Mutating a nanobody against ribonuclease VapC9

The target was ribonuclease VapC9, possibly a single domain of it: MAFNRIWGDKIHKTVILDSNAILMFFEFSIDWEKELSRLLGGYHLVVPTAVIQELRILATRNKGQKKAAAALKLIGKYDTISQEANTADEALMKIAEKTQGIVVTNDIELRDRLKNRGFPVIFLRGKKKLVLDE

The starting nanobody, numbered sequentially along its chain, was: QVQLQESGGGLVQAGGSLRLSCAASGTTISTANAGWYRQAPGKEREFVATIDVGGNTAYADSVKGRFTISRDNAKNTVYLQMNSLKPEDTAVYYCAVREISPGRVVTIDEYWGQGTQVTVSS

Nothing was measured in a laboratory; all structures and outcomes were computed predictions.

The first candidate carried p.Val53Arg/p.Tyr59Arg, which together were predicted to boost binding. In CDR2, Val53 had grazed target Trp7 and Gly8, and Arg53 extended that light contact to Ile6 and Asp9, whose negative charge may suit arginine. Position 59 only brushed target Arg117 and Gly118, before and after. Neither mutation could be credited alone, and the pair became the template, the design to beat.

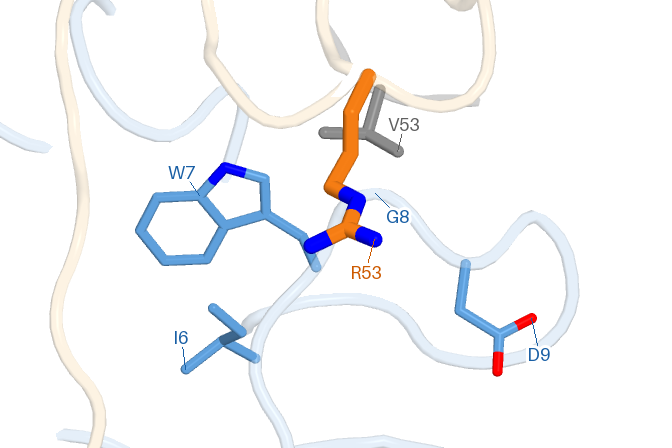
Close-up of p.Val53Arg, with the old side chain in gray, the new one in orange, and target Ile6, Trp7, Gly8 and Asp9 in blue. The close-ups each come from a single predicted structure, whose polar contacts are dashed; some don't hold up in repeat predictions, and the text doesn't count them.

The p.Pro102Gly candidate, altered in CDR3, showed poorer predicted binding. Proline had rested against target Ile6, whereas glycine made no lasting contact. New contacts elsewhere, including binder Ile100 and Val106 against target Phe3, apparently could not offset the missing side chain and perhaps a looser loop.

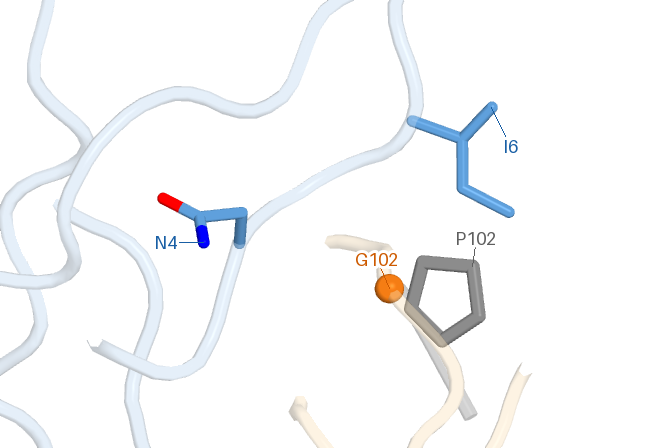
Position 102 in p.Pro102Gly, beside target Asn4 and Ile6.

For p.Asn56Gln in CDR2, the predicted change in binding was negligible. The backbone hydrogen bond to target Gln100 survived, and the longer amide added one to target Lys13. A bond between two flexible side chains may be worth little, and the template kept asparagine.

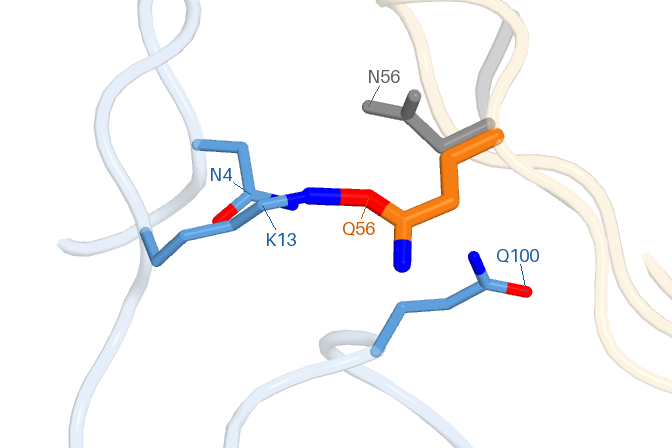
The p.Asn56Gln site with target Asn4, Lys13 and Gln100.

With p.Arg98Thr installed in CDR3, the nanobody was modelled as an inferior binder. Like arginine, threonine lay against target Lys98, and it also hydrogen-bonded to that residue's backbone. Binder Thr50 meanwhile traded its hydrogen bond with target Gln100 for one with the Glu97 backbone. The shorter side chain at 98 may have covered the lysine less well.

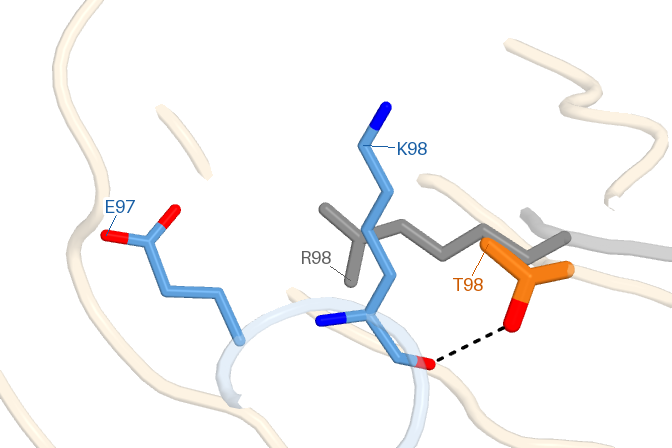
Close-up of p.Arg98Thr near target Glu97 and Lys98.

The p.Gly103Ser candidate was expected to bind far more weakly than the template. This CDR3 glycine had only skimmed target Asp79, yet with serine no reliable complex emerged. So faint a contact did not explain the loss.

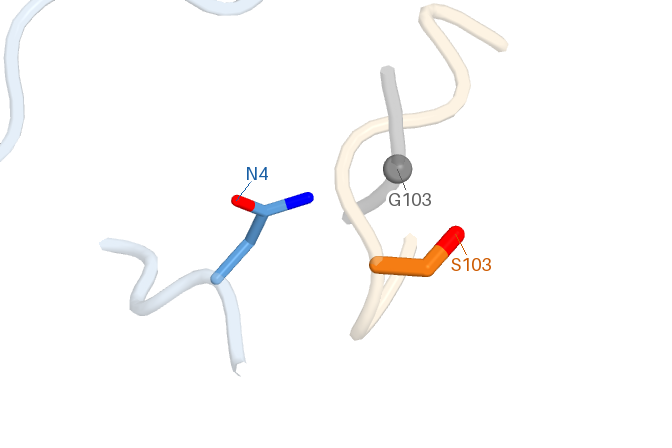
The p.Gly103Ser variant overlaid on the template's pose, near target Asn4.

Mutation p.Asn33Asp, in CDR1, gave a large predicted loss of affinity. Asn33 had hydrogen-bonded to the backbone of target Lys98, while the variant could not be placed with confidence. Aspartate has nearly the same shape but lacks the amide hydrogens, which that bond may have required.

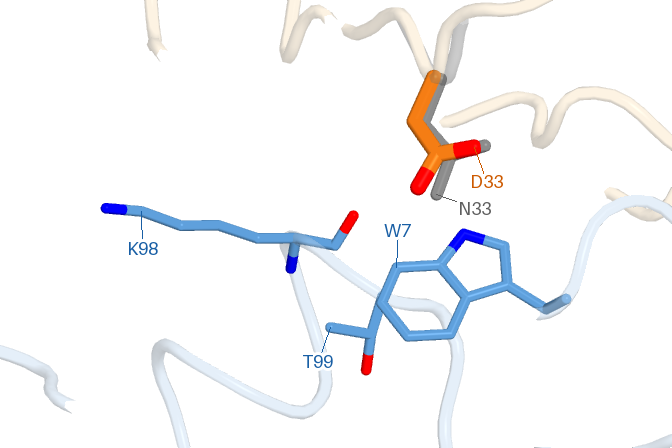
The p.Asn33Asp variant in the template's pose, with target Trp7, Lys98 and Thr99.

Swapped into the template, p.Arg53Tyr was predicted to impair binding severely. Arginine had lightly touched the target from Ile6 to Asp9, and the tyrosine variant found no convincing pose. The exchange removed a positive charge near that aspartate, but such slight contacts hardly accounted for the size of the effect.

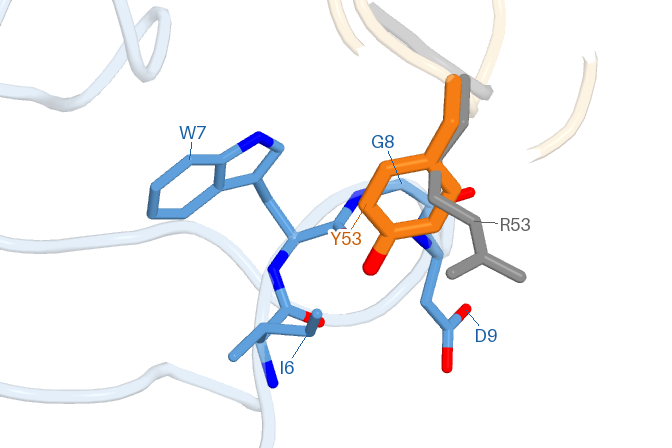
The p.Arg53Tyr variant superimposed on the template's pose, beside target Ile6 through Asp9.

The p.Asn33Gln candidate showed much poorer predicted binding and no dependable binding mode. Glutamine retained the amide but carried it one carbon farther out. The hydrogen bond to the backbone of target Lys98 therefore seemed to depend on reach as well as chemistry.

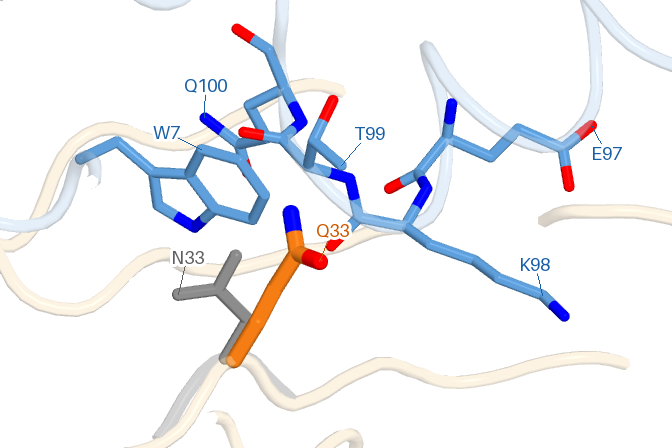
The p.Asn33Gln variant laid onto the template's pose, near target Trp7 and Glu97 through Gln100.

For p.Thr50Asp/p.Pro102Phe, the predicted change was a steep decrease in binding. Thr50 in CDR2 had hydrogen-bonded to and nestled against target Gln100, and Pro102 had leaned on target Ile6; the double mutant had no trustworthy pose. An aspartate near target Glu97 and Phe119 could be repelled or poorly solvated, but the two mutations' effects could not be separated.

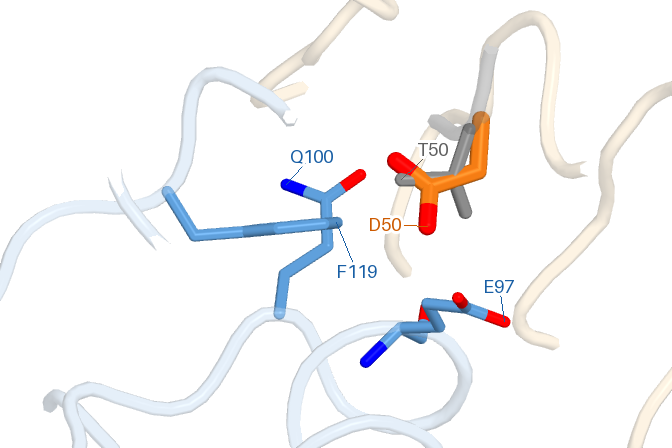
The p.Thr50Asp site of the double mutant, overlaid on the template's pose with target Glu97, Gln100 and Phe119.

Carrying p.Pro102Ala, the nanobody was predicted to be an inferior binder. Alanine, like glycine, gave up the contact with target Ile6 and formed no steady replacement. A methyl group was probably too small to reach the target from here.

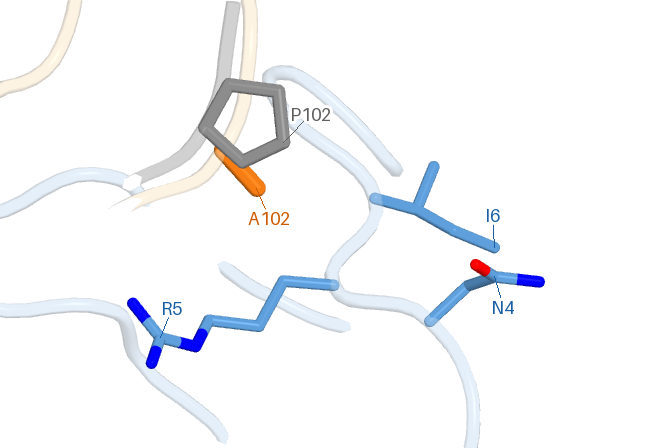
Close-up of p.Pro102Ala with target Asn4, Arg5 and Ile6.

The p.Pro102Trp candidate was expected to bind more tightly than the template. In place of proline's contact with target Ile6, the indole ring settled against Thr14 and His44, both on target strands. A broad aromatic group apparently reached a surface that smaller residues could not, and this candidate became the template.

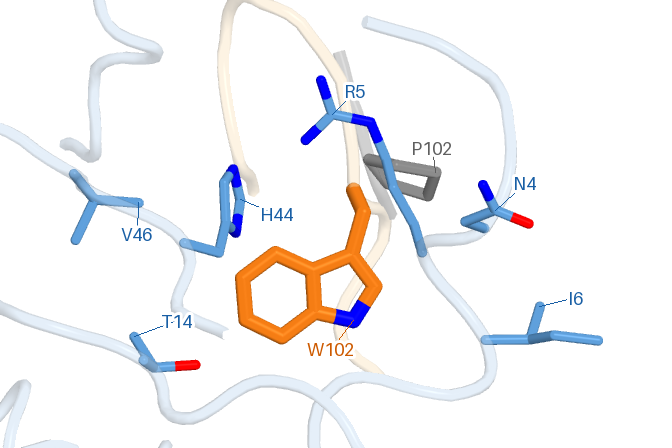
Close-up of p.Pro102Trp among target Ile6, Thr14, His44 and Val46.

Mutation p.Arg98Glu brought a large predicted affinity loss. Arginine had lain against target Lys98, and with glutamate the complex could not be modelled reliably. An acid might seem a natural partner for lysine, but target Glu97 was adjacent and binder Glu110 was already near that lysine, so another negative charge may have been repelled.

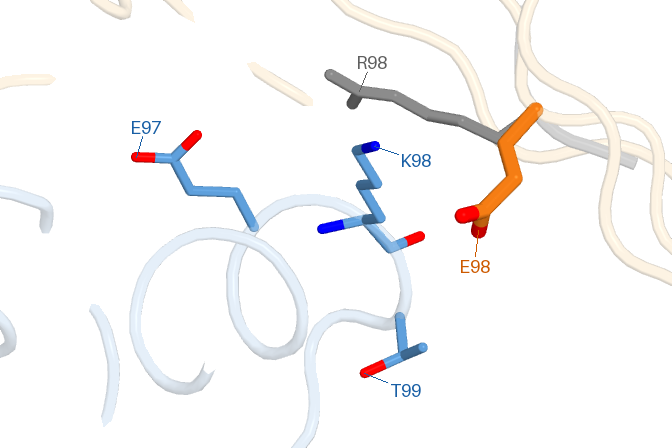
The p.Arg98Glu variant in the template's pose, beside target Glu97, Lys98 and Thr99.

Introduced into CDR3, p.Ile100Leu was predicted to impair binding. Both isomers sat against target Thr99, but with leucine, binder Arg53 lost its packing on target Ile6 and binder Glu110 its packing on target Lys98. Moving the side-chain branch may have subtly changed how the loops were seated.

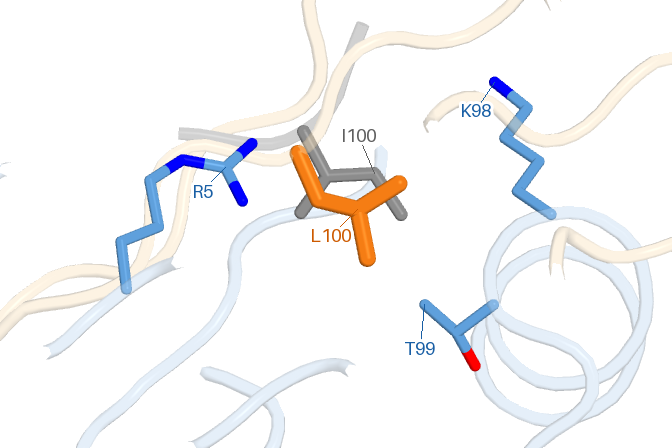
Position 100 in p.Ile100Leu, with target Arg5, Lys98 and Thr99.

The p.Asn33Thr candidate showed far poorer predicted binding, with no credible pose. Threonine is polar, but shorter than asparagine and branched close to the main chain. Like aspartate and glutamine, it presumably could not reproduce the hydrogen bond to the backbone of target Lys98.

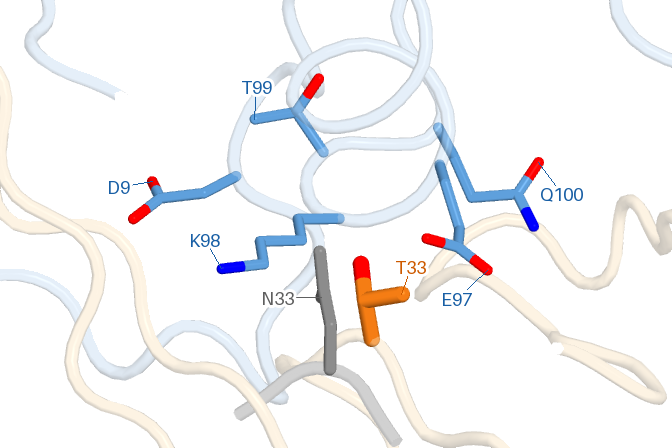
Close-up of p.Asn33Thr near target Asp9 and Glu97 through Gln100.

For p.Thr50Leu/p.Gly103Pro, the computed change was a sharp decrease in binding. Leu50 still met target Gln100 and Phe119, and Pro103 still grazed target Asp79, though no longer Arg5. New polar contacts appeared, including a salt bridge from binder Asp52 to target Lys13, but binder Phe47, Arg53 and Ala58 lost their packing on target Glu97, Ile6 and Phe119, respectively. Either the larger leucine or the rigid proline could have shifted the interface.

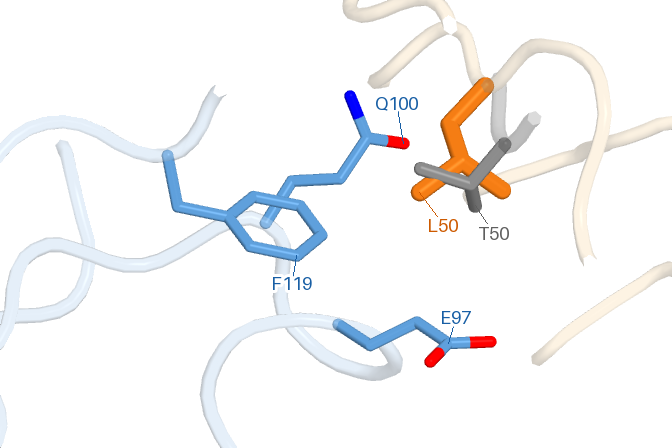
The p.Thr50Leu site of the double mutant, with target Glu97, Gln100 and Phe119.

With p.Arg98Tyr in place, the nanobody was modelled as a superior binder. Tyrosine kept the contact with target Lys98, and binder Thr50 gained a hydrogen bond to the target Glu97 backbone, although binder Arg53 and Glu110 lost some packing. That bond had also appeared with threonine at 98, so the likelier benefit was a large, uncharged ring lying along the lysine. This candidate became the template.

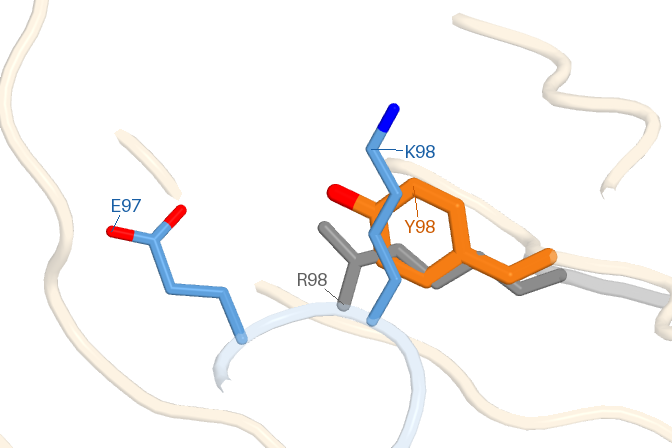
Close-up of p.Arg98Tyr beside target Glu97 and Lys98.

The p.Gly103Ala candidate was expected to bind about as tightly as the template, which stayed unchanged. Alanine brushed target Asp79 as glycine had, and binder Arg104 picked up a contact with target Lys77. Glycine was thus not indispensable, though the contacts did not reveal why serine had fared so differently in an earlier template.

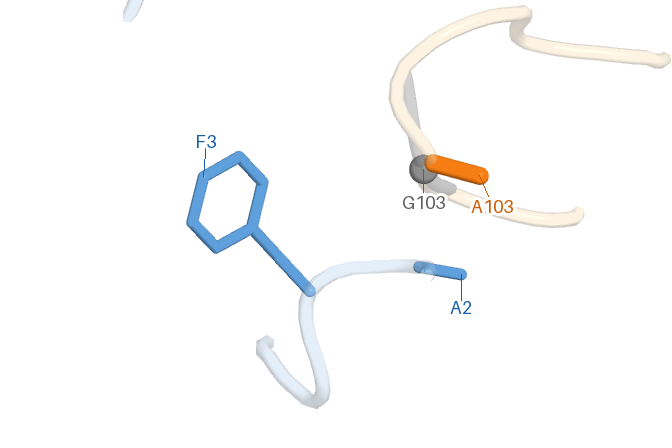
The p.Gly103Ala site with target Ala2 and Phe3.

Mutation p.Arg53Tyr, tried on this template, left predicted affinity about level and was not adopted. Arginine by now formed a salt bridge with target Asp9; tyrosine instead lay against target Ile6 and hydrogen-bonded to its backbone, apparently an even trade. The same mutation had been very damaging earlier, so perhaps binder Trp102 and Tyr98 had made the interface more tolerant.

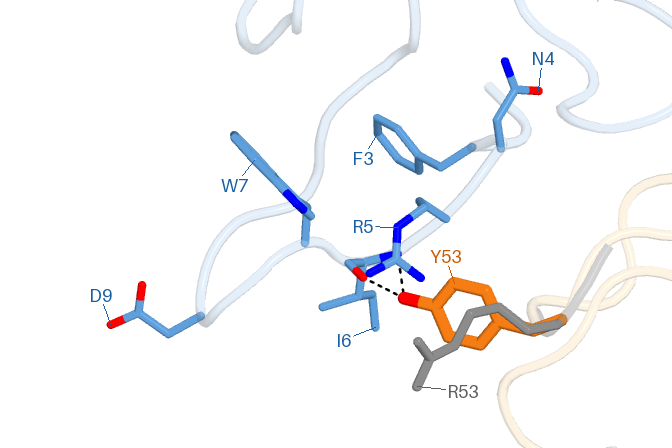
Close-up of p.Arg53Tyr with target Phe3 through Trp7 and Asp9.

The best design overall carried p.Val53Arg/p.Tyr59Arg/p.Arg98Tyr/p.Pro102Trp. Its predicted binding was far better than that of the starting nanobody, and its interface was modelled with confidence.

Its sequence was: QVQLQESGGGLVQAGGSLRLSCAASGTTISTANAGWYRQAPGKEREFVATIDRGGNTARADSVKGRFTISRDNAKNTVYLQMNSLKPEDTAVYYCAVYEISWGRVVTIDEYWGQGTQVTVSS

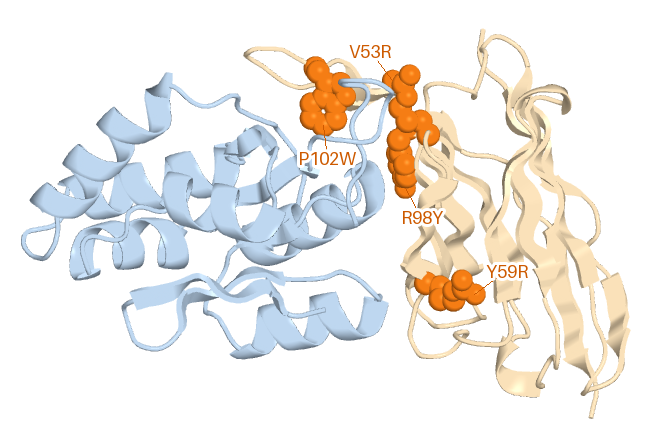
The whole final complex, with the target in pale blue, the binder in pale orange and the side chains that differ from the start as orange spheres.

The predictions favored a binder built around target Glu97 to Gln100. That stretch called for asparagine at binder position 33 to bond with the Lys98 backbone, tyrosine at 98 to cover the lysine's side chain, and isoleucine at 100 against Thr99. Farther along CDR3, tryptophan at 102 was preferred for reaching target Thr14 and His44. Position 53 could use arginine against target Asp9 or, in the final background only, tyrosine against Ile6.

Supporting contacts were never tested in isolation. Binder Tyr37 and Thr50 hydrogen-bonded to target Glu97, binder Phe47 and Ala58 met target Phe119, binder Glu110 paired with target Lys98, and the backbones of binder Arg104 and Val106 bonded to that of target Thr80.

The predictions disfavored aspartate, glutamine or threonine at binder position 33, threonine or glutamate at 98, leucine at 100, glycine or alanine at 102, and serine at 103. Both double mutants involving Thr50 also fared badly. Overall, they favored keeping the existing backbone hydrogen bonds and placing large aromatic side chains where target surface lay within reach.